A glutamine on a strand of nuclear transport factor 2 stands out at this binding site, where the starting antibody Fv meets it with both backbone and side-chain hydrogen bonds. Around it, the target offers hydrophobic strand residues, part of a helix and several loops.

Target: MAEKPIWEQIGSGFVQHYYHQFDTDRVKLADLYTDASCLTWEGEGFQGKNAIMTKLNSLPFQTIQHSITAQDHHPTPDNCVMSMVMGQLKADQDQVMGFQQVFLLKNLDNKWVCTNDMFRLALHNFGA

Starting Fv: VH: QVQLQESGPGLVAPSQSLSITCTVSGFLLSKYNVNWVRQPPGKGLEWLGMIWNQGNTNYNSALKSRLSISKDNSKSQVFLKMNSLHTDDTARYYCARETLLAIKYWGQGTTVTVSS VL: DIVLTQSPASLSASVGETVTITCRASGNLNLRLAWYQQKQGKSPQLLVYYATRLKDGVPSRFSGSGSGTQYSLKINSLQPDDFGSYYCQHNSGLYTFGGGTKLEIK

Predicted starting complex, target first:
């Protein structure tokens, strides 16, 4: 039995599954979204499972690997879980990029699904 | 090794159609998007359109009525067709592949001259 | 419908000088801006992506900066190999190129 709060267990389990699925078979991510889900990808919005999956399947790479640097999980007043992820990704043989992603997780029919998803590549420029 | 190579007609008469083939190697067209870009002599780069890994297309709105992009994944070929040519369509035509971050891989381009 | 305006359209400079090329956008690019170098008779080559990140192998004397609607490419200590044309580019489902900047040796 883990000593972590339940929202940390739910969030970390979802995050582990999400990126494993993303990196091995993106098409199956459809099961983690609903017709009411929203994605913002680099500032561009996608509404509903079909639009979200069309965007994710259009991303131009053959291989990708996500590496999680840190994650934080928080319960919401309405029994959802908010998860924030910071990490790095490598698509094909391209340069490694940092990323940030936020998920809002809701239990629907005893399954945790993502209702809100925000993704950005992480860039910092101290010299600008 | 990622490579793209354009093959086109060289010289085409006005009012006719242009067909250019982009042959790719080192990647699968079912996984990547391919863009078409042209450059008239002495002028800048103009994006023409793209075909997505799943086969859907986007076009430059100013040229959309004259453009058609298609592909054959099994032959590793992307096709550009442009109808109703003008002398202003004289340009070097490139196909290019994007990565997650930017267009990175370019063909050498093929020059098309529209003249009588 | 994003429009990219590059300035200057042309620029003369000597080897060893530092130059700055700017790209102004008609709307927020959210750092999704790339810079390309094109030498005479050659295909464009990616220099900078995501506004500030150098492509591997590009010399550190190149640097990109900016956010929102204002972006710049700076070239320190110009080398003979740096002369040519430079283009900024944005992707929002439709690709847009700036009009270009021709960098000539003085």
């Amino acid at each position: 039995m883990a000593e972590k709060p339940i929202w940390e267990q739910i969030g970390s389990g979802f995050v582990q599954h999400y990126y494993h699925q993303f990196d091995t078979d993106r098409v199956k991510l459809a099961d983690l979204y609903t017709d009411a889900s929203c994605l913002t990808w680099e500032g561009e919005g996608f509404q509903g499972k079909n639009a979200i999956m069309t965007k994710l399947n259009s991303l131009p790479f053959q291989t990708i690997q996500h590496s999680i640097t840190a994650q934080d999980h928080h319960p919401t007043p309405d029994n959802c879980v908010m998860s924030m992820v910071m990490g790095q990704l490598k698509a094909d043989q391209d340069q490694v990029m940092g990323f940030q992603q936020v998920f809002l997780l809701k239990n629907l029919d005893n399954k945790w699904v993502c209702t809100n998803d925000m993704f950005r590549l992480a860039l910092h420029n101290f010299g600008a | 090794q990622v490579q793209l190579q354009e093959s086109g007609p060289g010289l085409v008469a006005p009012s006719q159609s242009l067909s250019i083939t982009c042959t790719v190697s080192g990647f699968l067209l079912s996984k990547y998007n391919v863009n078409w870009v042209r450059q008239p002599p002495g002028k800048g780069l103009e994006w023409l359109g793209m075909i997505w890994n799943q086969g859907n297309t986007n076009y430059n709105s100013a040229l959309k009525s004259r453009l058609s992009i298609s592909k054959d994944n099994s032959k590793s070929q992307v096709f550009l067709k442009m109808n109703s040519l003008h002398t202003d369509d004289t340009a070097r035509y490139y196909c290019a592949r994007e990565t997650l971050l930017a267009i990175k891989y370019w063909g050498q381009g093929t020059t098309v001259t529209v003249s009588s | 419908d994003i429009v990219l305006t590059q300035s200057p359209a042309s620029l003369s400079a000597s080897v060893g000088e530092t130059v700055t090329i700017t790209c102004r956008a008609s709307g927020n690019l959210n750092l999704r801006l790339a810079w390309y170098q094109q030498k005479q008779g050659k295909s464009p080559q990616l220099l900078v992506y995501y506004a500030t990140r150098l492509k591997d192998g590009v010399p550190s004397r190149f640097s990109g900066s900016g956010s929102g609607t204002q972006y710049s490419l700076k070239i320190n200590s110009l080398q003979p190999d740096d002369f040519g044309s430079y283009y900024c580019q944005h992707n929002s489902g439709l690709y847009t190129f700036g009009g270009g900047t021709k960098l000539e040796i003085k």

All structures and binding outcomes here are computed predictions, not measurements. Numbering is sequential along each chain. Antibody residues are marked VH or VL, and unmarked residues belong to the target. Each variant is built on and compared with the baseline, the best design so far.

Q: What does VH p.Leu28Met + VL p.Asp56Thr do to the starting design?

A: Predicted affinity is far lower, and the baseline stays. VL Asp56 in CDR-L2 lies against that glutamine, Gln95, and hydrogen-bonds to it through backbone and side chain, while VH Leu28 only grazes Gln62. The variant cannot be placed reliably on the target, so its contacts offer no explanation.

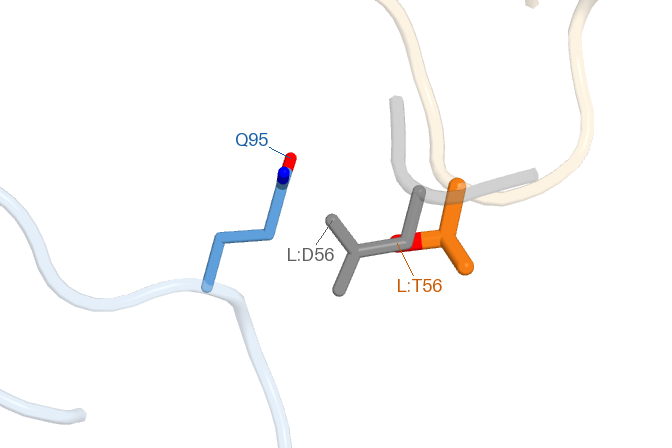
VL p.Asp56Thr beside Gln95, with the old side chain in gray, the new one in orange and the target in blue. These views use one predicted model apiece and draw its polar contacts as dashes; the discussion ignores those that don't recur across predictions.

Q: How does VL p.Arg32Lys + VL p.Tyr95Lys fare?

A: The pair is predicted to be beneficial and becomes the baseline. VL Arg32 hardly reaches Glu42, whereas VL Lys32 rests against it and hydrogen-bonds to its backbone. VL position 95 has no stable target contact either way. Elsewhere, VL Thr52 gains contact with Ala128, and VH Lys104 loses its salt bridge to Asp94. A better fit at Glu42 is a plausible cause, though neither mutation is tested alone.

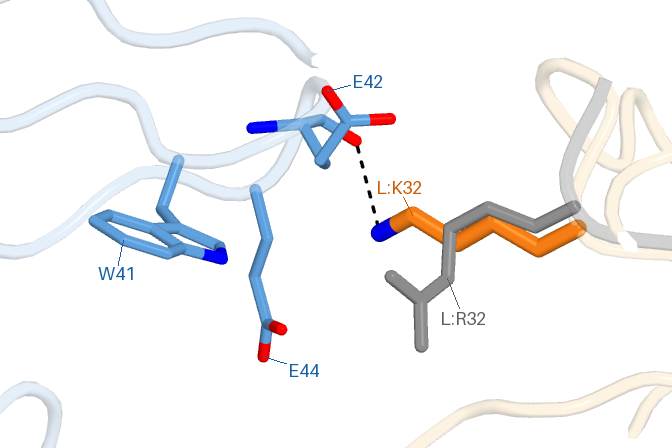
VL p.Arg32Lys with target residues Trp41, Glu42 and Glu44.

Q: What follows from VH p.Tyr32Val + VL p.Tyr49Lys?

A: Predicted affinity is lower, so both tyrosines stay. VH Tyr32 lies against Pro60 and Phe61 and hydrogen-bonds to Asp92 and the Gln62 backbone, while valine merely brushes Phe61 and Gln62. VL Lys49 keeps a hydrogen bond to Gln95 but gives up the tyrosine's packing on Gln95 and Met97. New salt bridges elsewhere, to Asp92 and Asp94, apparently do not compensate.

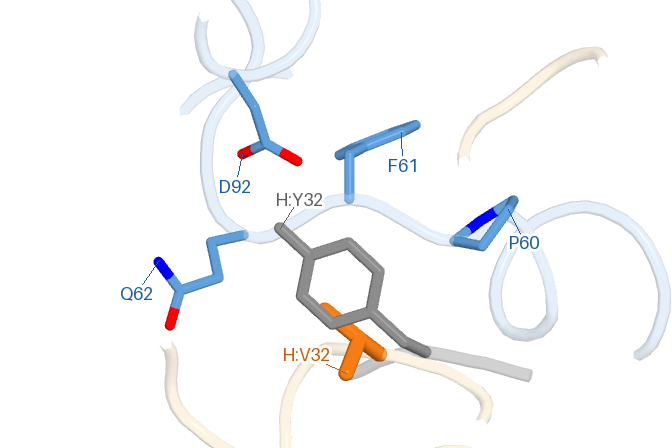
VH p.Tyr32Val with target residues Pro60, Phe61, Gln62 and Asp92.

Q: What is the effect of VL p.Asn30Asp?

A: Predicted affinity is higher, and the mutation is carried forward. The asparagine in CDR-L1 only skims Glu42 and Arg120, but aspartate forms a salt bridge with Arg120. The two side chains are nearly the same size, so the gain probably comes from the complementary charge.

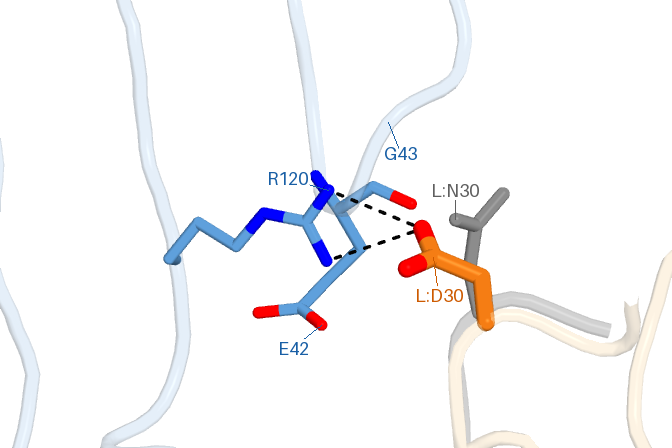
VL p.Asn30Asp near target residues Glu42, Gly43 and Arg120.

Q: How does the design respond to VH p.Tyr32Arg + VL p.Lys32Asn?

A: The combination is predicted to be severely damaging and is discarded. It replaces both the ring against Pro60 and Phe61 and the lysine at Glu42. Disturbing two separate patches may explain the size of the drop, but no dependable model of the complex emerges to confirm this.

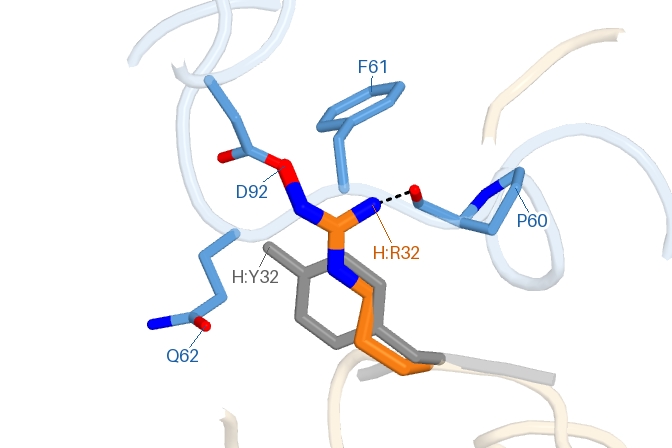
VH p.Tyr32Arg with target residues Pro60, Phe61, Gln62 and Asp92.

Q: What happens with VL p.Asp30Ser + VL p.Asp56Pro?

A: This variant is predicted to be deleterious, and both aspartates remain. Neutral VL Ser30 cannot form the salt bridge to Arg120. VL Pro56 still touches Gln95 but makes no hydrogen bonds to it, consistent with proline having neither a backbone NH nor a polar side chain. Contacts with Ala91, Asp94 and Leu123 also drop away elsewhere, and the two mutations' shares cannot be separated.

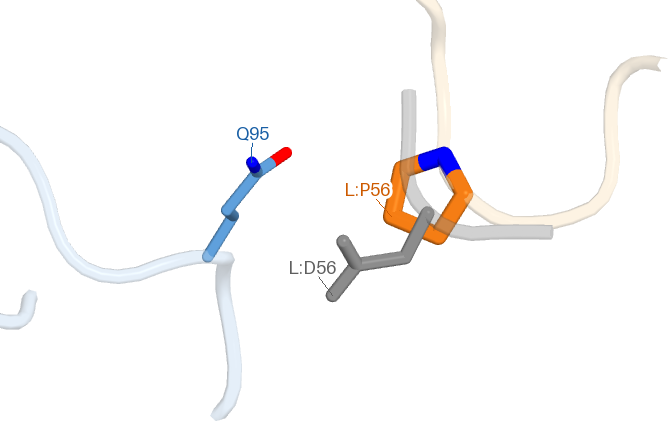
VL p.Asp56Pro beside target Gln95.

Q: Where does VH p.Asn53Lys + VL p.Tyr49Gln lead?

A: Predicted affinity is lower, leaving the baseline unchanged. VH Lys53 keeps the hydrogen bond to the Asn57 backbone and adds one to that of Leu59, but it brings a positive charge close to Arg26. VL Gln49 hydrogen-bonds to Gln95 without the ring's packing on Gln95 and Met97. Repulsion, lost packing or both could be responsible.

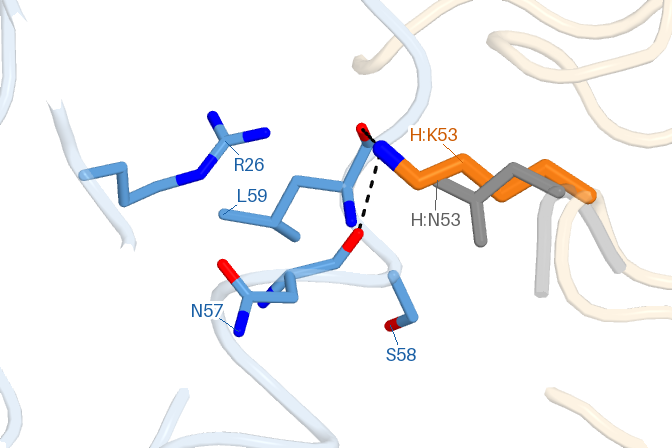
VH p.Asn53Lys among target residues Arg26, Asn57, Ser58 and Leu59.

Q: What comes of VH p.Asn33His + VL p.Thr52Ile?

A: Together they are predicted to be advantageous, and both join the baseline. VH His33 preserves the hydrogen bond to the Ser58 backbone and adds contact with Pro60. VL Thr52 has no lasting contact in the preceding baseline, whereas isoleucine settles against Leu123, His124 and Asn125. Each new side chain appears to cover more of the target, so either may contribute.

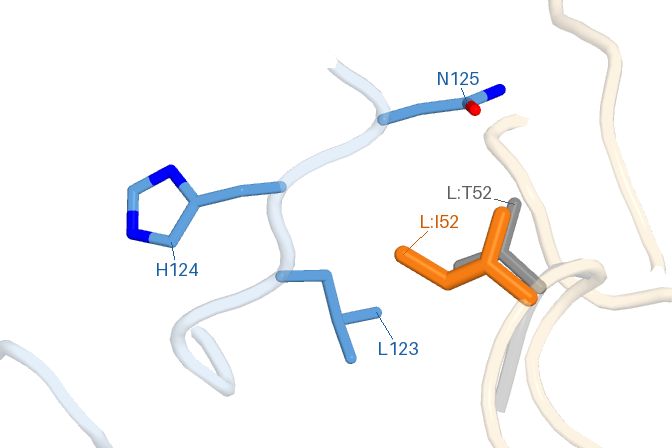
VL p.Thr52Ile with target residues Leu123, His124 and Asn125.

Q: How does VH p.Trp52Tyr + VL p.Asp30Lys compare?

A: Its predicted affinity is lower, and it is set aside. The smaller VH Tyr52 loses the tryptophan's contact with Ser58. VL Lys30 reverses the charge that pairs with Arg120 and is left just grazing Gly43, while VL Lys32 stops packing against Glu42. Losses on either chain could account for the result.

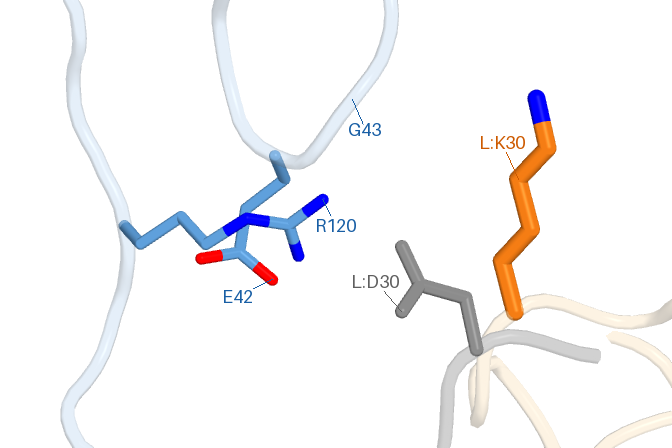
VL p.Asp30Lys near target residues Glu42, Gly43 and Arg120.

Q: What does VH p.Leu101Phe + VL p.Lys55Ala change?

A: Predicted affinity is higher, making this the new baseline. VH Leu101 in CDR-H3 contacts Met97, and phenylalanine extends that contact to Leu121. VL position 55 remains at the fringe of Gln95 with either residue. The larger ring plausibly suits this hydrophobic strand surface, although removing the lysine may also matter.

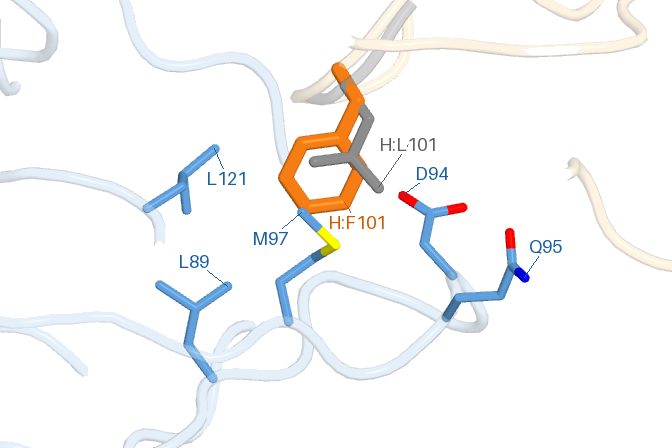
VH p.Leu101Phe with target residues Leu89, Asp94, Gln95, Met97 and Leu121.

Q: What is the outcome of VH p.Asn53Trp + VL p.Asp56Gln?

A: The pair is predicted to be strongly deleterious and is not kept. In the baseline, VH Asn53 hydrogen-bonds to the backbone of Asn57 and Ser58, and VL Asp56 holds Gln95. Larger side chains may not fit these close polar contacts, but the modelled complex is too uncertain to tell.

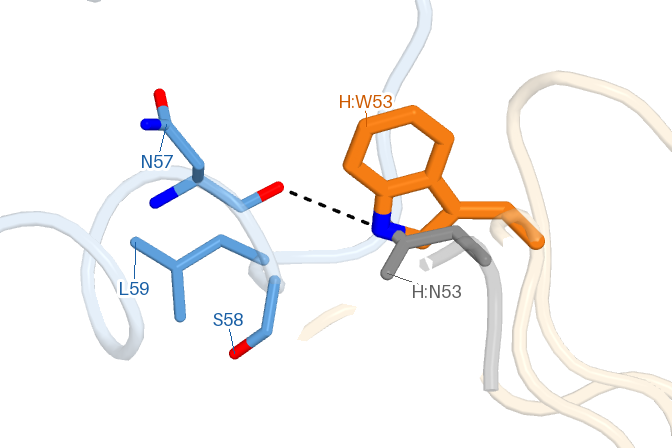
VH p.Asn53Trp with target residues Asn57, Ser58 and Leu59.

Q: How does VH p.Ser30Thr + VL p.Arg53Ile perform?

A: It is predicted to be neutral, and the baseline is retained. VH position 30 makes no consistent contact before or after. VL Arg53 hydrogen-bonds to the Val96 backbone and leans on Met97, whereas isoleucine contacts Leu123, as VL Leu31 now does too. One set of interactions seems to offset the other.

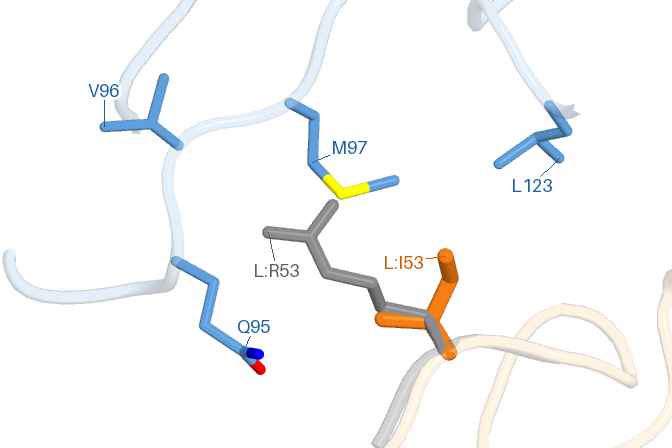
VL p.Arg53Ile with target residues Gln95, Val96, Met97 and Leu123.

Q: What does VL p.Asp30Trp do?

A: Predicted affinity is lower, so aspartate stays. Despite its size, tryptophan finds no steady hold on the target. The Arg120 salt bridge disappears, as does a hydrogen bond from the VL Gly66 backbone to Asn125. Alongside the asparagine, serine and lysine results, this single mutation suggests that negative charge is what counts here.

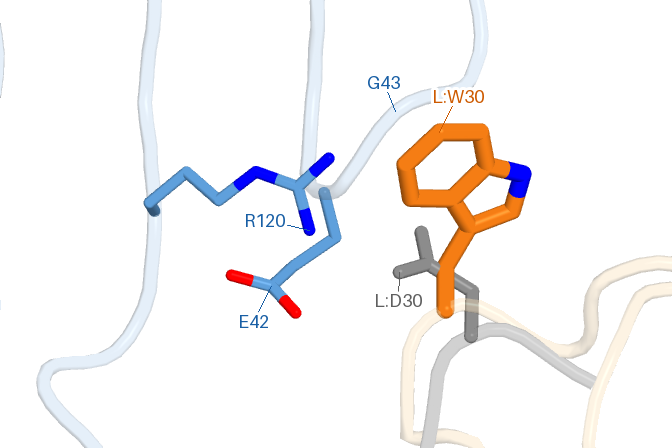
VL p.Asp30Trp near target residues Glu42, Gly43 and Arg120.

Q: What results from VH p.Tyr32His + VH p.Thr99Val?

A: The variant is predicted to be highly damaging and is dropped. VH His32 still rests on Pro60 and Phe61 but lacks the tyrosine's hydrogen bonds to Asp92 and the Gln62 backbone. VH Val99 touches Asp94 as threonine does, yet VH Leu100 loses Leu59 and Ala91, and VH Phe101 loses Leu121. A ring alone may be insufficient at VH position 32, or the valine may unsettle CDR-H3.

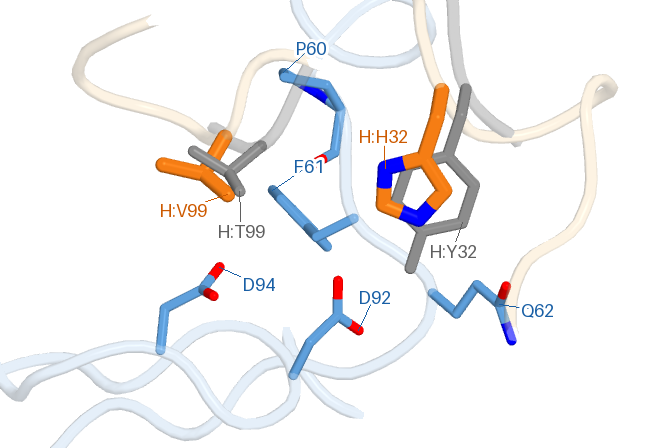
VH p.Tyr32His + VH p.Thr99Val with target residues Pro60, Phe61, Gln62, Asp92 and Asp94.

Q: What about VL p.Arg53Ile by itself?

A: It is predicted to be tolerated, with essentially no change, and is not adopted. Again, contacts with Val96 and Met97 are exchanged for packing against Leu123. This supports an even trade and suggests that VH p.Ser30Thr has little effect in the earlier pairing.

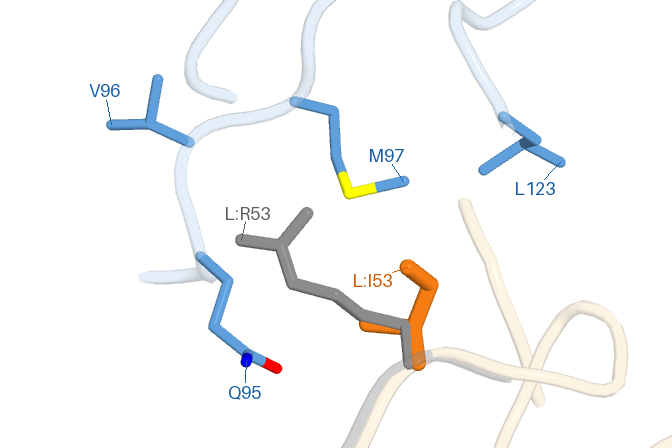
VL p.Arg53Ile beside target residues Gln95, Val96, Met97 and Leu123.

The best design overall carries VH p.Asn33His + VH p.Leu101Phe + VL p.Asn30Asp + VL p.Arg32Lys + VL p.Thr52Ile + VL p.Lys55Ala + VL p.Tyr95Lys. Its predicted affinity is far higher than that of the starting Fv, and its interface is modelled with confidence.

Final Fv: VH: QVQLQESGPGLVAPSQSLSITCTVSGFLLSKYHVNWVRQPPGKGLEWLGMIWNQGNTNYNSALKSRLSISKDNSKSQVFLKMNSLHTDDTARYYCARETLFAIKYWGQGTTVTVSS VL: DIVLTQSPASLSASVGETVTITCRASGNLDLKLAWYQQKQGKSPQLLVYYAIRLADGVPSRFSGSGSGTQYSLKINSLQPDDFGSYYCQHNSGLKTFGGGTKLEIK

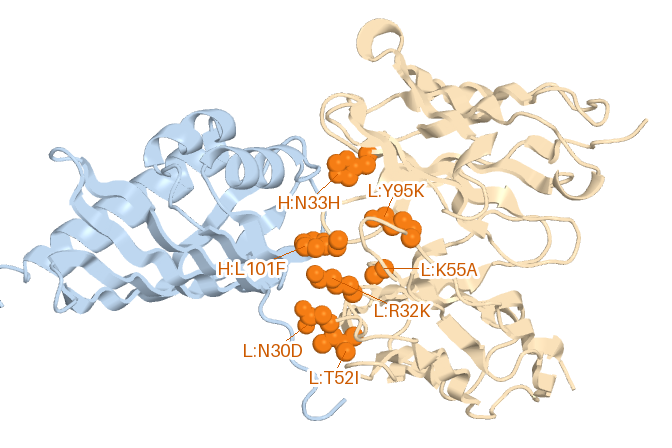
The whole final complex, with the target in pale blue, the binder in pale orange and side chains that differ from the start as orange spheres.

Against this target, the predictions favor hydrophobic packing combined with well-placed polar contacts. The surface of Met97, Leu121 and Leu123 suits aromatic or branched side chains, supplied by VH Phe101, VL Tyr49, VL Tyr50 and VL Ile52, while VH Leu100 covers Leu59 and Ala91. The clearest single preference is for a negative charge at VL position 30, facing Arg120, with VL Lys32 nearby engaging Glu42.

Paired mutations suggest, less directly, keeping VL Asp56 on Gln95 and VH Tyr32 between Pro60, Phe61 and Asp92. Along Asn57 and Ser58, the favored design uses VH His33 and VH Asn53 to hydrogen-bond to the target backbone and VH Trp52 to pack. VL position 53 accepts either arginine or isoleucine. The predictions argue against replacing the tyrosines at VH position 32 and VL position 49, giving up either contacting aspartate, or putting bulk or positive charge at VH position 53.